Student: The target is a DUF5655 domain-containing protein from unclassified Bacteroidales.

Target sequence: MEKAEVVEEESQNNGIVTTEEELEGFYIVKSILRPHIDPKRITYRDAVSYFTILVDDNNRKLVCRLYFNTPSKKISFFDNDKKENKCKLNHLDDIYSYSQELIGGIAKYAEGNNQ

Starting binder: MSERERREREEFVERFAELARRLDDEAIDELLDALDELADSDEGGRSERARLFREAAKAVIREARRRSQ

Computed backbone of the complex, before any changes:
Amino acid sequence: MEKAEVVEEESQNNGIVTTEEELEGFYIVKSILRPHIDPKRITYRDAVSYFTILVDDNNRKLVCRLYFNTPSKKISFFDNDKKENKCKLNHLDDIYSYSQELIGGIAKYAEGNNQ
Amino acid sequence: MSERERREREEFVERFAELARRLDDEAIDELLDALDELADSDEGGRSERARLFREAAKAVIREARRRSQ
Repeated sequence: MEKAEVVEEESQNNGIVTTEEELEGFYIVKSILRPHIDPKRITYRDAVSYFTILVDDNNRKLVCRLYFNTPSKKISFFDNDKKENKCKLNHLDDIYSYSQELIGGIAKYAEGNNQ
Repeated sequence: MSERERREREEFVERFAELARRLDDEAIDELLDALDELADSDEGGRSERARLFREAAKAVIREARRRSQ
């Protein structure tokens, strides 16, 4: 009952490793959105150069992307035409300054789930 | 994997590394976005081609970091 579990990371998760920084950014986004959507609906899918935050694990319900592995760290948002608008981040806490973009981005997915 | 296939993969990846050395940060960001989209969409990211795009993206990131620091 002690030992490290033998965990087989079988998933060839596309050879992508989620970083602690990406998870920290994810948690900040969830904290901002918690009053507006059930936080359990906020999920993510990692890629090599970006970390996509989604509603309901659905690639068509995009919240934002975090670009923490690229030359300039960025967060991006999507309009109704799914056009991406990238914004520079100098620090993880800068995500809080984009709270309105995040909230606006999930409005169309947050039907009936406000608390 | 055959010797020819290994060489072809290495040449593919190296071309992206070479390209990254000549691109500015904005172009690198766009290149990485395209590579990740290609890798993610191809059979849910499980294909051999998707793996190749991911290797190219990693090479581009490595070169961009080397240049920045």

Tutor: All structures and binding effects here are model predictions, so experiments might show something different.

Student: How would you rate D25F, D36V and I61M together?

Tutor: Most likely harmful. Neither the starting binder nor this mutant is placed reliably on the target, so contacts cannot explain the predicted loss.

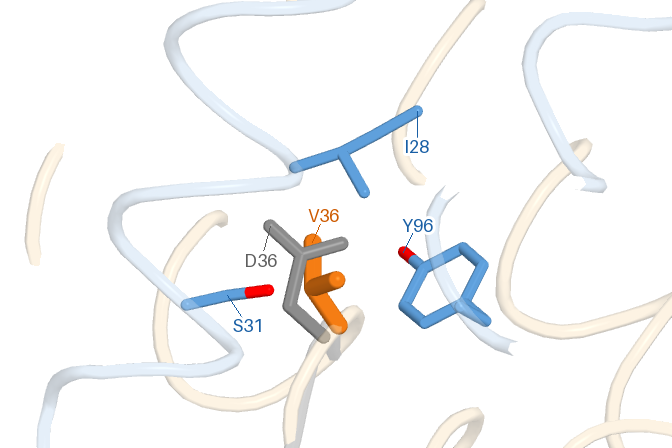
D36V near target Ile28, Ser31 and Tyr96, with the old binder overlaid on the new pose (old side chain gray, new orange, target residues blue). Only one of the repeated predictions is pictured each time, with dashes for its possible hydrogen bonds; the discussion ignores those that don't recur across predictions.

Student: Where does D33A, in helix 2, stand relative to the starting binder?

Tutor: Predicted to be about level. Trimming this acid to a methyl group leaves the placement uncertain, and we keep the starting binder.

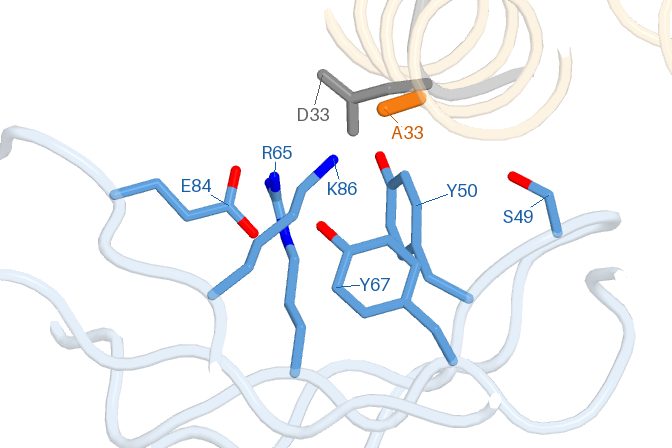
D33A with target Ser49, Tyr50 and Lys86.

Student: Does D29V improve or worsen binding?

Tutor: It is predicted to worsen it. A helix 2 charge becomes a branched hydrocarbon, but there is no dependable interface to tell us why that matters.

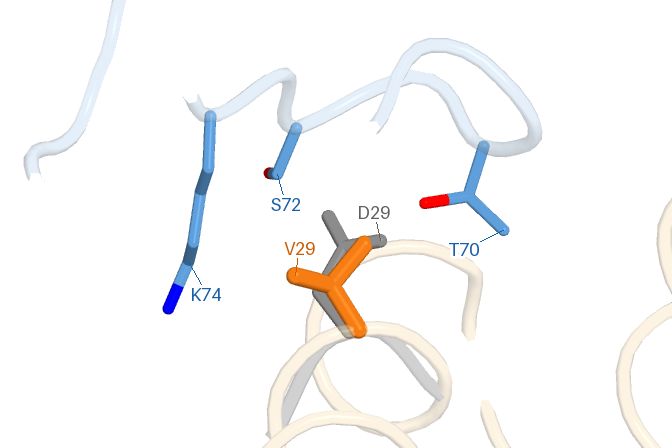
D29V near target Thr70, Ser72 and Lys74, with the old binder overlaid on the new pose.

Student: How about D33A, D40E and R65W combined?

Tutor: Beneficial, by prediction, and this becomes the best design so far. A defined pose appears. In helix 3, the binder's Trp65 lies against target Thr70 and Pro71 and hydrogen-bonds to the Asn69 backbone. Binder Ala33 grazes target Ser49 and Tyr50, while Glu40 makes no lasting contact. Tryptophan is a plausible contributor, but this mutant does not isolate it.

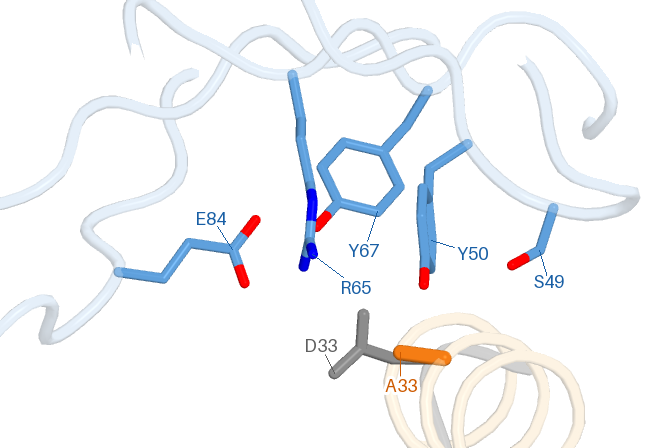
D33A with target Ser49, Tyr50 and Arg65.

Student: Where does W65Y stand against that design?

Tutor: Far behind in predicted binding, and the pose becomes uncertain. Tyrosine is aromatic too, but probably cannot match the way tryptophan covers target Thr70 and Pro71 while offering its ring NH to the Asn69 backbone.

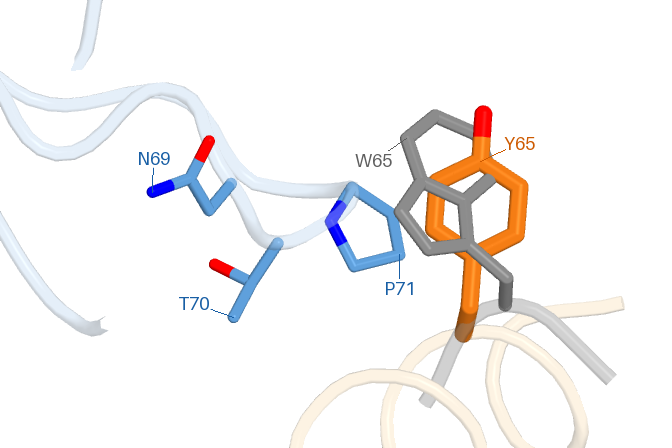
W65Y with target Asn69, Thr70 and Pro71.

Student: Do L32Y, A57G and I61Y help or hurt?

Tutor: They are predicted to hurt badly, leaving no settled pose. Binder Leu32 meets target Ser49, Ala57 meets Val48, and Ile61 meets Val48 and Asn69. Tyrosines may crowd these spots and glycine may loosen helix 3, but their effects cannot be separated.

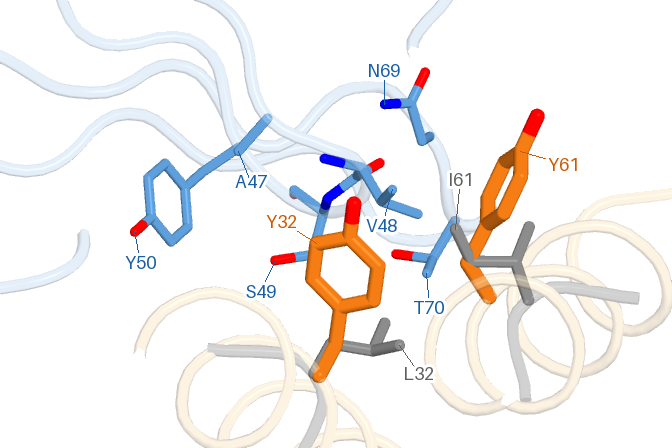
I61Y and L32Y overlaid on the earlier pose, near target Val48, Ser49 and Asn69.

Student: How would you rate D36N, A57Q, I61A and S68E?

Tutor: Very harmful in the model, with no reliable placement. Binder Asp36 hydrogen-bonds to the backbone of target Val48 and Ser49, and to Ser49's side chain; asparagine may accept those bonds less well. The other substitutions alter contacts with target Val48, Asn69 and Pro71, so any could share the blame.

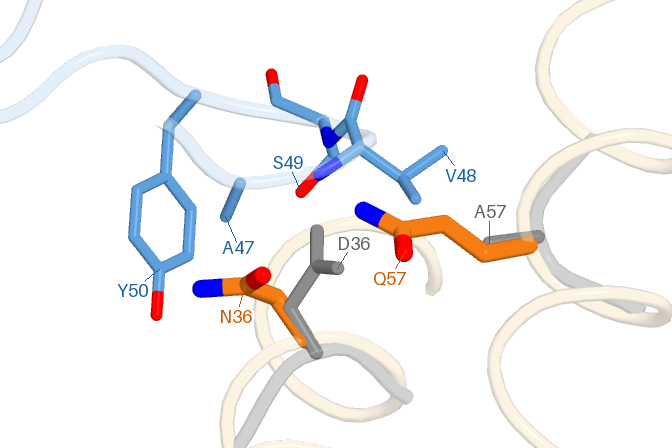
D36N and A57Q overlaid on the earlier pose, near target Val48, Ser49 and Tyr50.

Student: Where does W65L stand?

Tutor: Far behind, computationally, with the pose unresolved. Leucine is hydrophobic but has neither a broad ring nor a side-chain donor for target Asn69, suggesting that greasiness alone is insufficient here.

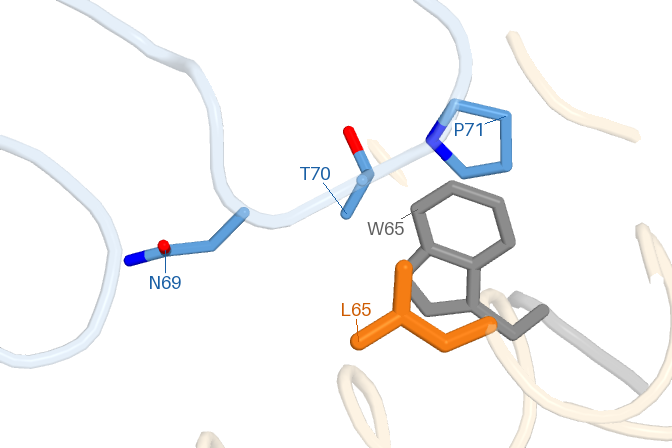
W65L with target Asn69, Thr70 and Pro71.

Student: Do D36N, E37L, G45M and W65Q improve or worsen binding?

Tutor: They are expected to worsen it greatly, and the binder has no clear position. Its Glu37 has no stable contact to lose, and the loop residue Gly45 only brushes target Asn14. Replacing the hydrogen-bonding Asp36 and Trp65 is the likelier cause, though that is an inference.

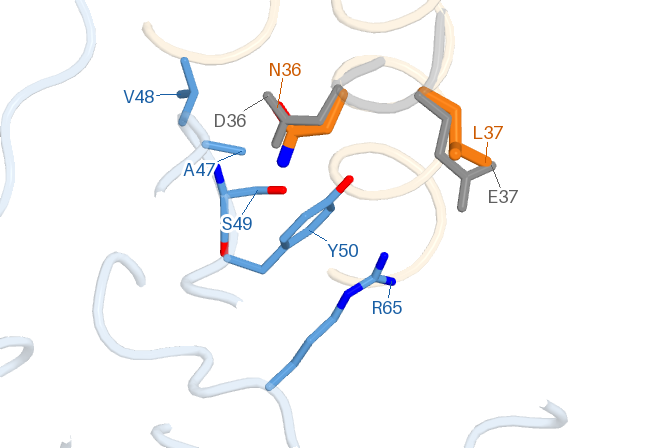
D36N and E37L overlaid on the earlier pose, near target Ser49, Tyr50 and Arg65.

Student: How would you rate I61L?

Tutor: Strongly beneficial, by prediction, and we carry it forward. Where isoleucine touches target Val48 and Asn69, leucine touches Asn69 and Thr70. Binder Glu37 now meets target Tyr50, hydrogen-bonds with it through backbone, and forms a salt bridge with target Arg65. In exchange, binder Arg54 and Lys58 lose hydrogen bonds to target Asn14 and Gly15, and Asp36 loses packing against Ser49. Moving the side chain's branch outward seems to reseat the binder.

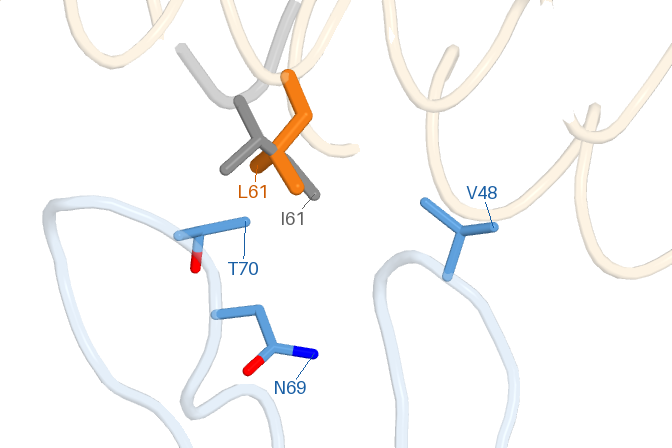
I61L with target Val48, Asn69 and Thr70.

Student: Where does L61F stand against the best design so far?

Tutor: Far behind in the predictions, without a trustworthy pose. A rigid ring is probably too bulky where leucine fits against target Asn69 and Thr70.

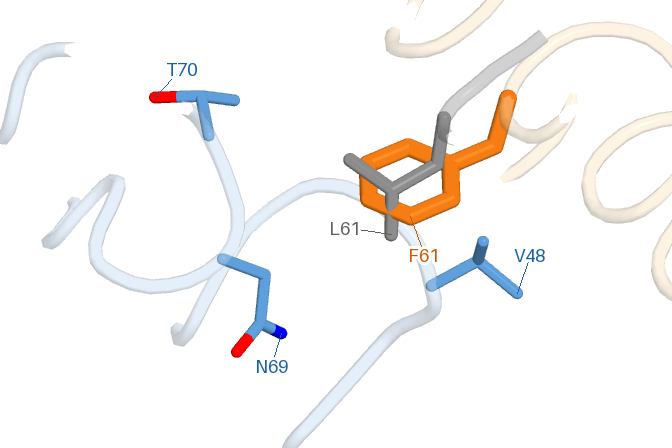
L61F with target Val48, Asn69 and Thr70.

Student: Do R51K, R54M, A57I and L61F together help or hurt?

Tutor: The model says they hurt greatly, and the placement is again doubtful. Binder Arg51 only skims target Asn14, Arg54 rests against Asn14, Ile16 and Val48, and Ala57 adjoins Val48. Since L61F is so damaging alone, we learn little about the others.

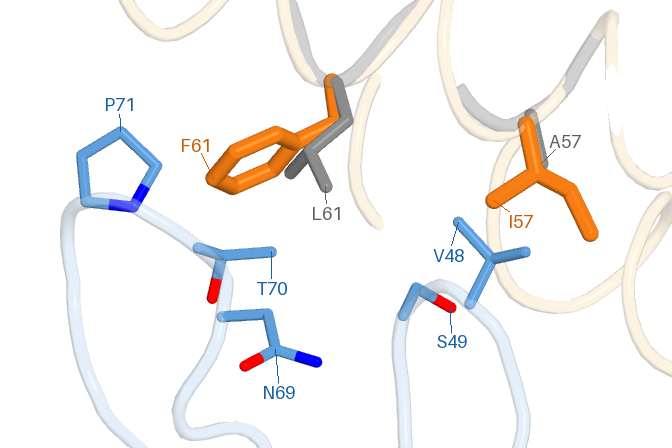
L61F and A57I overlaid on the earlier pose, near target Val48, Asn69 and Thr70.

Student: How would you rate D25E, D29E, L32A and S68A?

Tutor: Most likely beneficial, and the predicted gain makes this the best design so far. Binder Asp25 has no steady partner, whereas Glu25 reaches target Thr70 and Pro71 and hydrogen-bonds to Ser72. Glu29 keeps aspartate's salt bridge to target Lys74, adds one to Lys86, hydrogen-bonds to Thr70 and lies against Tyr67.

Binder Ala32 gives up leucine's packing but keeps the backbone hydrogen bond to target Ser49, and Ala33 gains one too. Ala68 touches target Pro71 as serine does, while Leu61 trades Thr70 for Val48 and Ser49. Glutamate's longer reach plausibly helps, but the credit belongs to the set.

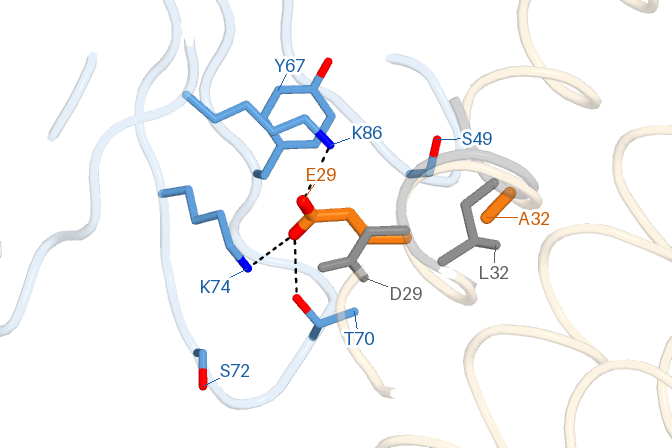
D29E and L32A with target Ser49, Tyr67, Thr70, Lys74 and Lys86.

Student: Where does a mutant with E29D, A33D, F53Y and W65Y stand?

Tutor: Far behind in computed binding, although it retains a pose. Binder Asp29 keeps only its bridge to target Lys74. Asp33 picks up target Lys86 and bonds to Ser49, but the backbone bonds from binder positions 32 and 33 to Ser49 disappear. Tyr65 bonds to the backbone of target Thr70 instead of Asn69, and position 53 stays out of steady contact. The new bonds apparently cannot repay the losses.

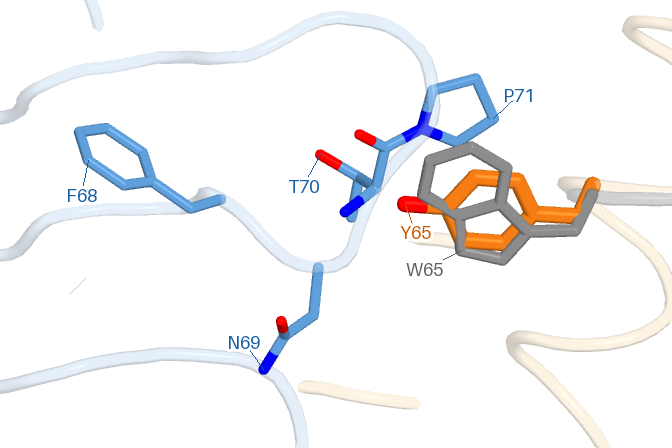
W65Y with target Asn69, Thr70 and Pro71.

Student: Does A57F improve or worsen binding?

Tutor: It is predicted to worsen it sharply, leaving the pose unclear. Alanine sits directly against target Val48, so a phenyl ring probably keeps helix 3 from approaching closely.

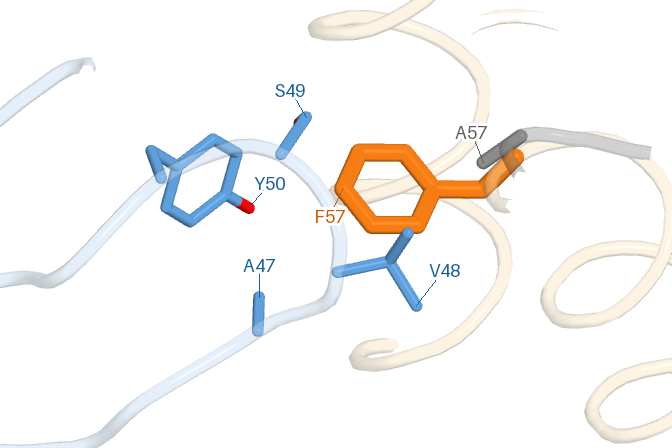
A57F overlaid on the earlier pose, near target Ala47, Val48 and Ser49.

Student: How would you rate E29D, R54K and L61V?

Tutor: Harmful, according to the model. Each shorter side chain reaches less of the target. Binder Asp29 still meets Thr70 and Lys74 but loses Tyr67, Lys86 and the Thr70 hydrogen bond. Lys54 touches only Asn14, without arginine's bond to its backbone, and Val61 touches only Ser49. Their individual costs are unknown.

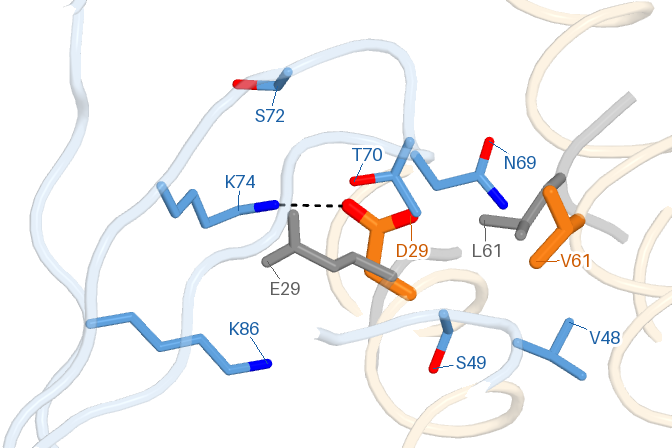
E29D and L61V with target Val48, Ser49, Asn69, Thr70, Lys74 and Lys86.

Student: Which design is best overall?

Tutor: The one carrying D25E, D29E, L32A, D33A, D40E, I61L, R65W and S68A. Its interface is modelled with confidence, and its predicted binding is far better than the starting binder's.

Final sequence: MSERERREREEFVERFAELARRLDEEAIEELAAALDELAESDEGGRSERARLFREAAKAVLREAWRRAQ

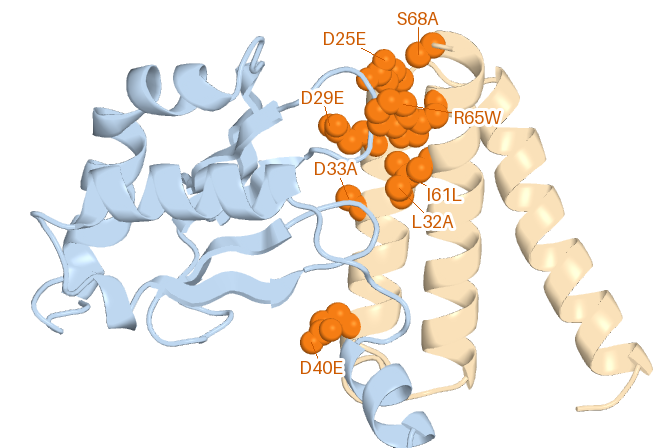
The final complex, with the target pale blue, the binder pale orange and side chains that differ from the start as orange spheres.

Student: What does this target want from a binder?

Tutor: The predictions favor close-fitting side chains on helix 3, where the single substitutions give the clearest evidence. Binder Trp65 covers target Asn69 through Pro71 and bonds to the backbone, Leu61 fits among Val48, Ser49 and Asn69, and a small Ala57 sits against Val48. Binder Arg54 also reaches target Asn14, and Ala68 meets Pro71.

On helix 2 they favor well-placed acids, though these are less cleanly tested: binder Glu25 for target Ser72, Glu29 for Lys74 and Lys86, Asp36 for the Val48 and Ser49 backbone, and Glu37 for Arg65. Alanines at binder positions 32 and 33 appear to let the helix approach target Ser49.

The predictions argue against aromatic bulk at binder positions 57 and 61 and against replacing Trp65. More tentatively, avoid shortening Glu29, Arg54 or Leu61, or neutralizing Asp36.